# Mutating a minibinder against a YCII-related protein

A phenylalanine on a loop, between a helix and a glycine-rich strand, marks this site on a YCII-related domain-containing protein from Alphaproteobacteria.

Target sequence: MHYALLIHEPEAESYPDGESGQAWLDILAAHTAYGQEMGAAGVFVGGAGLKRTDAATTVRVTPQGRTVHDGPYAETREQLGGLYMIDVPDLDAAIEWAKKLPIARTGSIEIRPMLPPPPQG

Starting binder, a 64-residue helical design: SMQNYLDFLFQLGQSVDAEKAVKVVMKALEKQKGKSEDPAQIAQIERMLEALRERAERLRRAAQ

Predicted complex (target, then binder):
Amino acid sequence: MHYALLIHEPEAESYPDGESGQAWLDILAAHTAYGQEMGAAGVFVGGAGLKRTDAATTVRVTPQGRTVHDGPYAETREQLGGLYMIDVPDLDAAIEWAKKLPIARTGSIEIRPMLPPPPQG
Amino acid sequence: SMQNYLDFLFQLGQSVDAEKAVKVVMKALEKQKGKSEDPAQIAQIERMLEALRERAERLRRAAQ
Repeated sequence: MHYALLIHEPEAESYPDGESGQAWLDILAAHTAYGQEMGAAGVFVGGAGLKRTDAATTVRVTPQGRTVHDGPYAETREQLGGLYMIDVPDLDAAIEWAKKLPIARTGSIEIRPMLPPPPQG
Repeated sequence: SMQNYLDFLFQLGQSVDAEKAVKVVMKALEKQKGKSEDPAQIAQIERMLEALRERAERLRRAAQ
């Protein structure tokens, strides 16, 4: 079963010196070890880290048309910073992986079952 | 999905201070290698470390 682990952190509080500060380097080391554990267990499907919200662009679609805005979908304290996609037997296994997921200070890991992958040709 | 996993670790190593990020990823991979008894996992880590050494060398030259 495929699950997305969606990582939300408060950017300024978690990484006060940005993407070259010590907090960022520490979390990078932790995620490297975590990702290697997933790979060794055969559960890793994919993942990505995202740049901070000052690099985000949002296109809003309404019945009246489309508008383009600088910034994230919503101005919230926690922001989406990355994701893992994993293949595990069930939600309980996904929860156990989420409990081990490195977080720099505070944050939330949202676990979402994924739609089945398309059939391979 | 070995290629997807390598791509993910490569993306994790990207930052505004690329040289520091590469060194941090390399150190974490060396630690994982030391803990592993699986020859396939060790071989994969060694390939990733080789690619990262080349990247670190290019970044060091660029800083000259």

All structures and binding effects here are computed, not measured. Each trial is compared with the current lead, initially the starting binder.

## Trial 1: L12->I and V25->K

If these mutations go in, is the predicted complex more or less stable?

Result: Less stable. Binder L12 originally grazes target L28 and H31, while V25 rests on target L28. The variant has no reliable pose, but a charged lysine plausibly suits that leucine poorly.

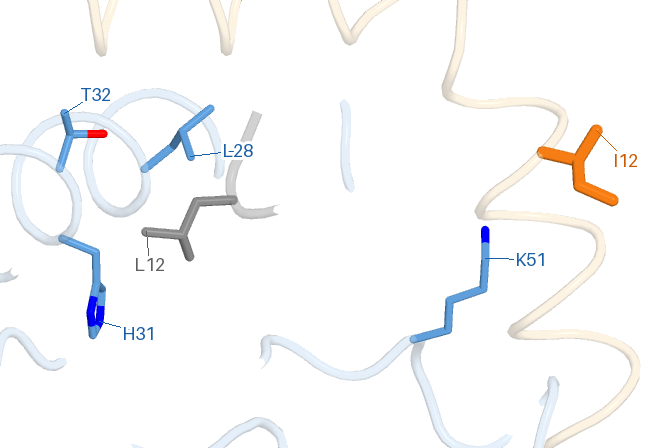
L12->I overlaid on the earlier pose near target L28 and H31, with the old side chain gray, the new one orange and target residues blue. Only one of the repeated predictions is pictured each time, with dashes for its possible hydrogen bonds; only those that persist from model to model count as bonds in the text.

## Trial 2: F8->L and L9->W

Would this variant be preferred for engaging the target?

Result: No, the lead is predicted to bind better. Binder F8 lies across target F44, G47, A48 and Y84, and L9 meets target T32. Shrinking one and enlarging the other may spoil the fit, though the new placement is uncertain.

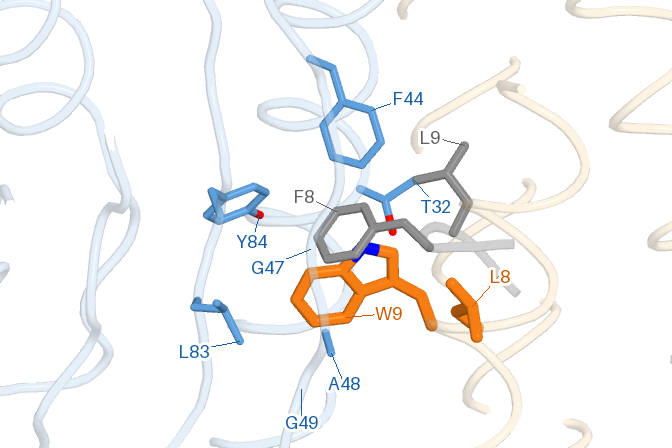
F8->L and L9->W overlaid near target T32, F44 and Y84.

## Trial 3: N4->L and V24->L

Do these mutations bring stronger binding?

Result: No, predicted binding weakens. Binder N4 has no steady partner, but V24 nestles against target L25, L28 and A29. Leucine may be too long there; no dependable pose emerges to confirm it.

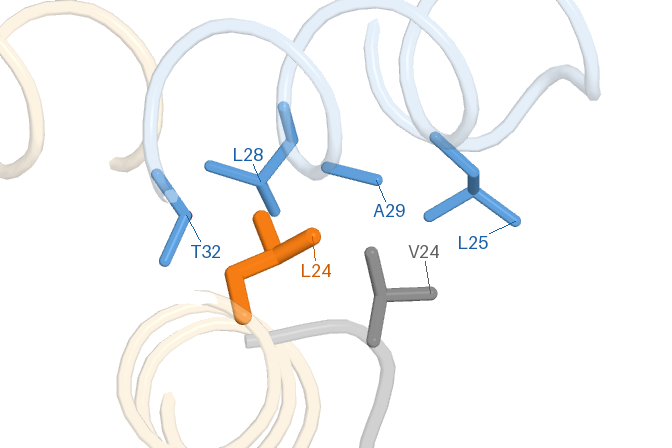
V24->L overlaid near target L25, L28 and A29.

## Trial 4: A21->V and L29->I

Is the complex more or less stable with this pair?

Result: Less stable, in the model. Binder A21 skims target L25 and L28, and L29 touches target T32. Both replacements branch close to the backbone, which helices can tolerate poorly, but the pose is unresolved.

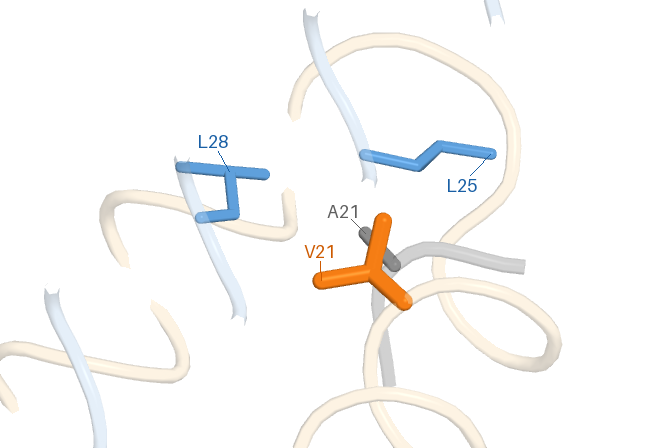
A21->V beside target L25 and L28.

## Trial 5: S1->A and A28->L

Is this variant preferable to the current lead?

Result: No, the computation favors the lead. Binder S1 makes no lasting contact, whereas A28 sits against target A29 and T32. The variant finds no clear placement, perhaps because leucine crowds the target helix.

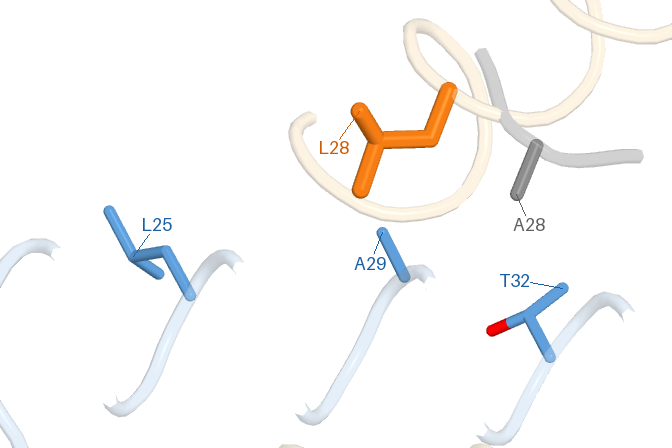
A28->L beside target A29 and T32.

## Trial 6: N4->W and I45->Y

Do these aromatic residues strengthen binding?

Result: No, binding is expected to weaken. In the lead, binder N4 is unengaged and I45, on the third helix, leans on target Q36. With no trustworthy new pose, neither ring can be singled out.

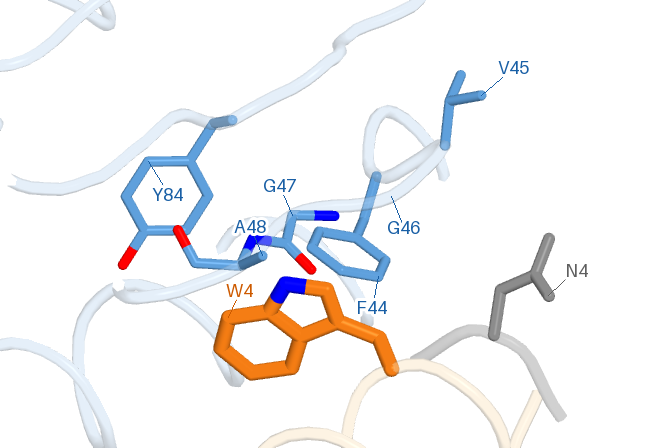
N4->W overlaid near target F44 and V45.

## Trial 7: L12->N and A21->M

Would these mutations make the complex more or less stable?

Result: Less stable, by prediction. Both original binder residues lightly touch target L28. Asparagine removes nonpolar surface and methionine adds length, but the variant's uncertain pose leaves the cause open.

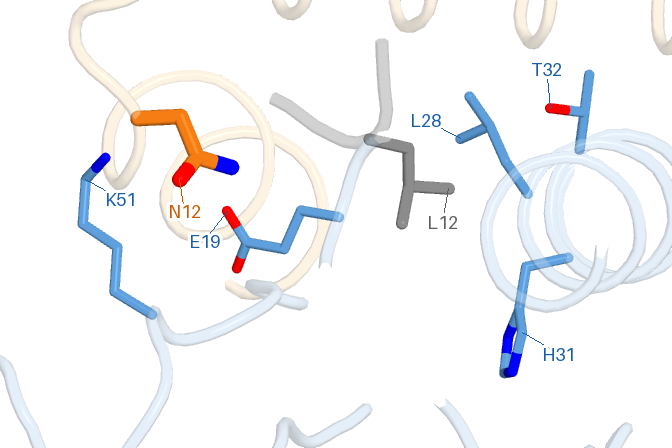
L12->N overlaid near target L28 and H31.

## Trial 8: Y5->S and A28->S

Is this pair of serines preferred for engaging the target?

Result: No, the lead binds better in the model. Binder Y5 covers target G35, Q36, G39 and F44, hydrogen bonding to the backbone of G35 and Q36. Serine probably leaves that patch bare, and it also makes binder position 28 polar. No firm pose is found.

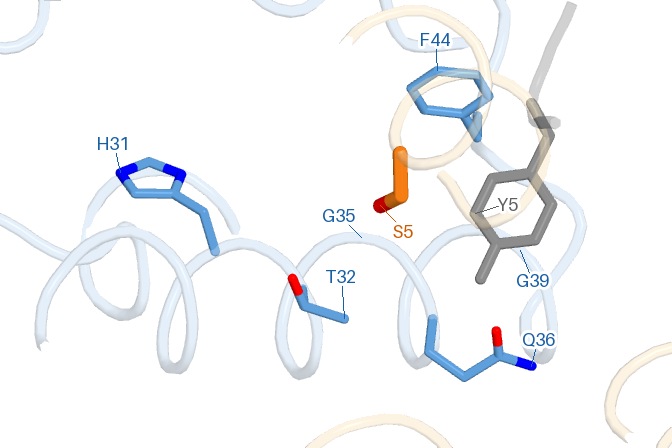
Y5->S overlaid near target G35, Q36 and F44.

## Trial 9: Y5->E and A28->Y

Does this combination bind more strongly?

Result: No, computed binding weakens, and the pose is unreliable. Glutamate would bring charge toward target F44, while tyrosine would add bulk against target A29 and T32. Either could be responsible.

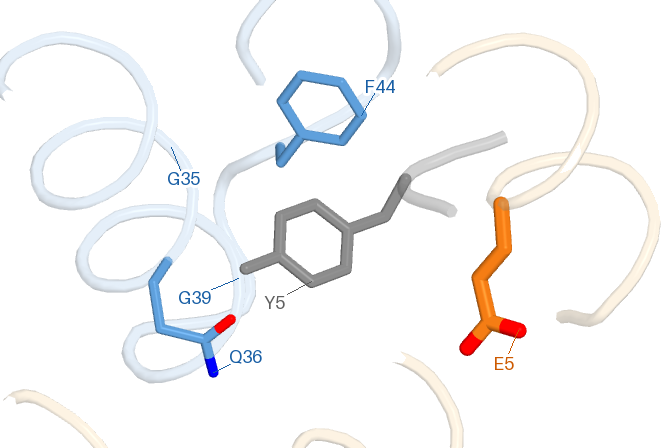
Y5->E overlaid near target G35, G39 and F44.

## Trial 10: Y5->M and Q14->E

With these mutations, is the complex more or less stable?

Result: More stable, as predicted, and this becomes the current lead. Binder M5 gives up tyrosine's hydrogen bonds but still touches target G35 and F44, a surface likely to suit a flexible nonpolar chain. Binder E14 loses glutamine's faint contact with target W24.

New hydrogen bonds join the backbone of binder L12 to target W24, binder S15 to the backbone of target E19, and binder Q44 to target Q36. The two mutations' contributions cannot be separated.

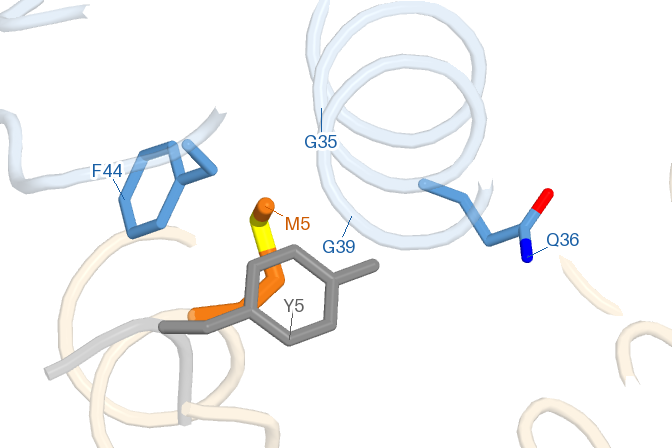
Y5->M beside target G35, Q36, G39 and F44.

## Trial 11: F8->L and L12->F

Would this variant be chosen over the current lead?

Result: No, the lead has better predicted binding. Binder L8 keeps target G47 and A48 but loses F44 and Y84, suggesting that the ring is needed to span them. Binder F12 meets target L28 instead of H31, and its backbone bond to target W24 disappears. Binder S15 also releases target E19 and W24.

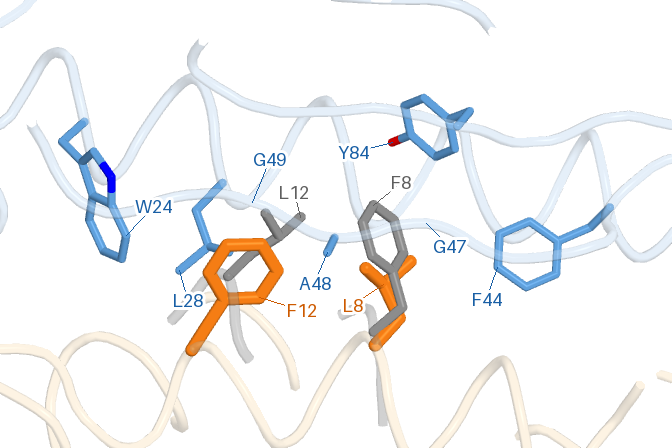
F8->L and L12->F among target W24, L28, F44 and Y84.

## Trial 12: M5->E and L12->F

Does stronger binding follow from this pair?

Result: No, modelled binding weakens. Binder E5 keeps target F44 but loses G35. Binder F12 reaches target L28 and G49 while forfeiting H31 and the W24 bond. Binder N4 gains a bond to the backbone of target V45, but S15 again detaches, hinting that F12 disturbs the adjoining binder loop.

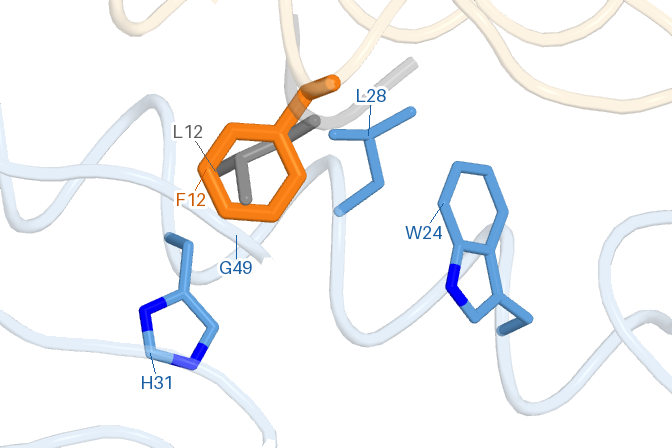
L12->F among target W24, L28, H31 and G49.

## Trial 13: F8->L and K20->Y

Is the complex more or less stable after these mutations?

Result: Much less stable, by computation, with no credible pose. The binder loses the ring that spans target F44 and Y84, along with the lysine lying on target L25. Every F8->L variant has fared worse, though always with a second mutation.

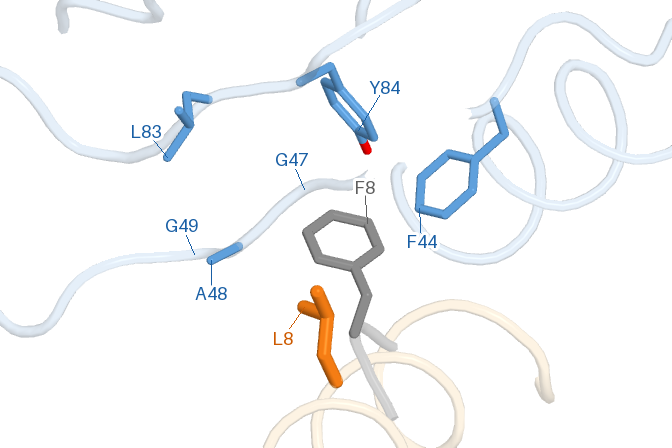
F8->L near target F44, G47, A48 and Y84.

## Trial 14: F8->Y and L9->E

Is this variant favored for engaging the target?

Result: No, the lead is expected to bind far better. Tyrosine adds a hydroxyl to the ring beside target F44, and glutamate replaces the leucine on target T32. Burying these polar groups may be costly, but the variant cannot be placed with confidence.

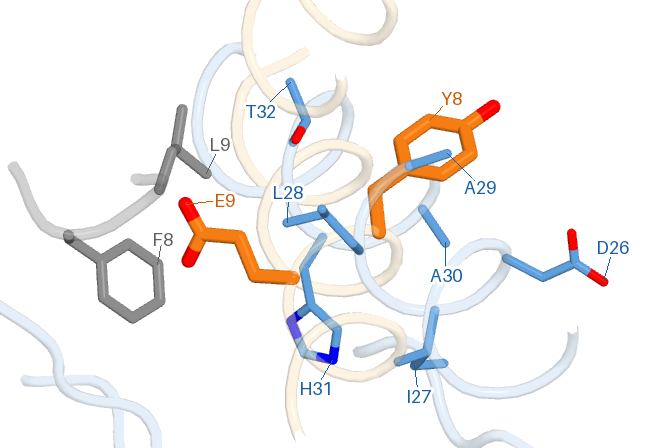
F8->Y and L9->E overlaid near target L28, H31 and T32.

## Trial 15: M5->R and Q11->H

Do these mutations tighten binding?

Result: No, predicted binding weakens, and no pose is convincing. Arginine brings charge to the patch at target G35 and F44. Binder Q11 touches target A48 and bonds to the backbone of G49, a reach that histidine may not reproduce.

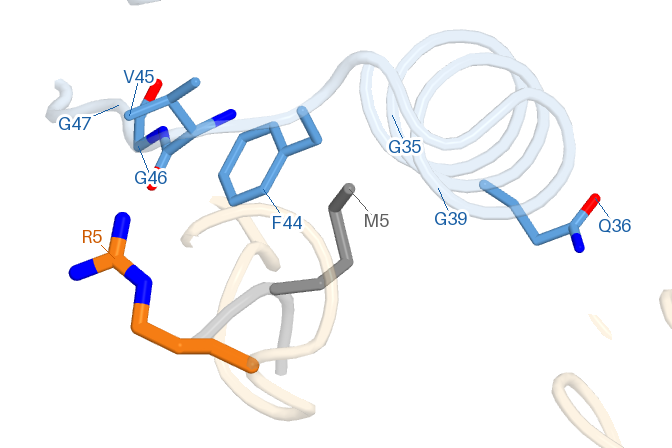
M5->R overlaid near target G35 and F44.

## Trial 16: N4->K and A21->L

Would the complex be more or less stable with these mutations?

Result: Much more stable in the prediction, making this the current lead. Where binder N4 only brushed target F44, K4 lies against it and bonds to the backbone of target V45. Binder L21 settles onto target L28, which alanine hardly reached. Shape may matter as well as size, since the V21 and M21 variants fared worse.

Binder Q11 now also rests on target G49. The gain comes despite binder S15 losing its hydrogen bonds, V25 leaving target L28, and E14 nearing the like-charged target E19.

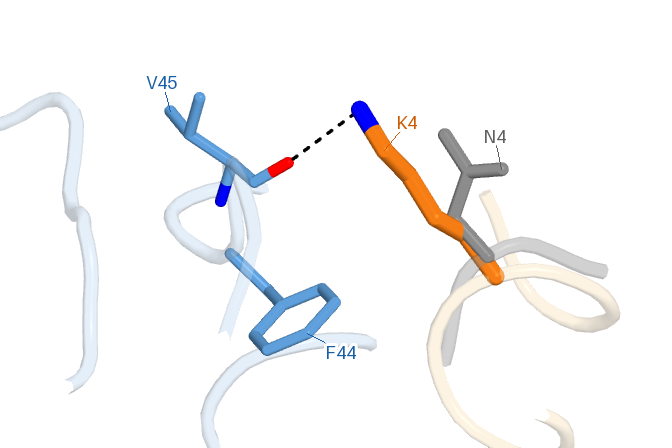
N4->K beside target F44 and V45.

## Trial 17: L9->F and Q11->Y

Would this variant be preferred over the current lead?

Result: No, the lead's computed binding is far better. The binder shifts, and neither ring finds a steady partner, so the contacts with target T32 and G49 vanish. Binder V25 regains target L28, but the bonds from K4 to target V45 and from L12 to target W24 break. The rings may be too bulky for the original arrangement.

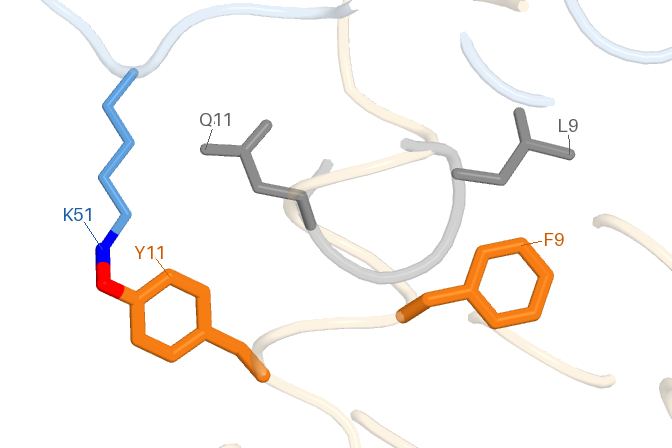
L9->F and Q11->Y near target K51, with the old binder laid onto the new pose.

## Trial 18: V16->A and L29->Y

Does this pair produce stronger binding?

Result: No, predicted binding weakens sharply, leaving no dependable pose. Binder V16 touches target S20 and L25, and L29 lies on target T32 and Q36. Alanine may leave a gap, and tyrosine may crowd the target helix.

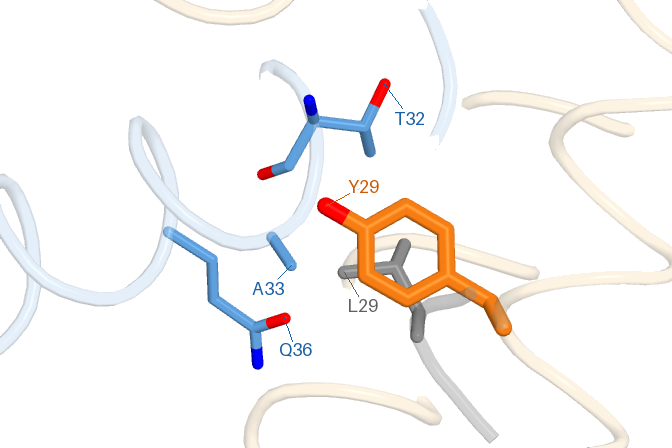
L29->Y near target T32, A33 and Q36.

## Trial 19: M5->I and V25->I

With these isoleucines, is the complex more or less stable?

Result: More stable, as modelled, so both are kept. Binder I5 retains methionine's contacts with target G35 and F44, while I25 grazes target L28 as well as T32. Binder Q44 gains a bond to the backbone of target G39, but K4 loses its bond to target V45, and V24 leaves target L28. These small exchanges do not clearly explain the gain.

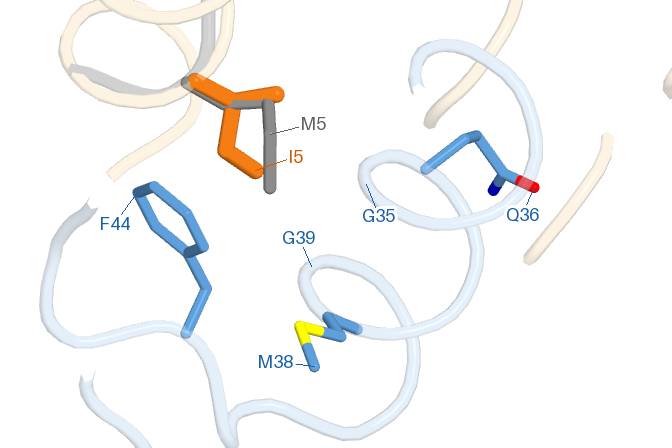
M5->I beside target G35 and F44.

## What this target wants from a binder

The best design carries N4->K, Y5->I, Q14->E, A21->L and V25->I. It has a confidently modelled interface and far better predicted binding than the start.

Final sequence: SMQKILDFLFQLGESVDAEKLVKVIMKALEKQKGKSEDPAQIAQIERMLEALRERAERLRRAAQ

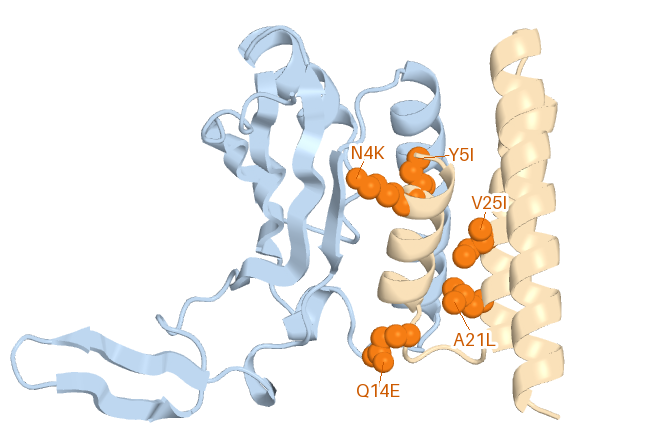
The final complex, with the target pale blue, the binder pale orange and the mutated side chains as orange spheres.

Since mutations come in pairs, each preference is an inference. On the binder's first helix, the predictions favor a nonpolar, aliphatic residue at position 5 against target G35 and F44, and phenylalanine at 8 spanning target F44 to Y84. They also favor leucines at 9 and 12 along the target helix, and glutamine at 11 for the backbone of target G49. Lysine at 4 accompanies the largest gain, although its hydrogen bond does not persist.

On the second helix, the favored pattern is leucine at 21 against target L28, compact V24 and A28 facing target A29, isoleucine at 25, and leucine at 29 on target T32 and Q36. Binder glutamines 32, 41 and 44, never varied, supply hydrogen bonds to target Q36.

The predictions disfavor serine or charged residues at binder position 5, replacing F8, and new aromatic rings at 9, 11, 12, 28 or 29. Overall they favor closely fitted nonpolar side chains, bordered by polar groups that can reach the target's backbone.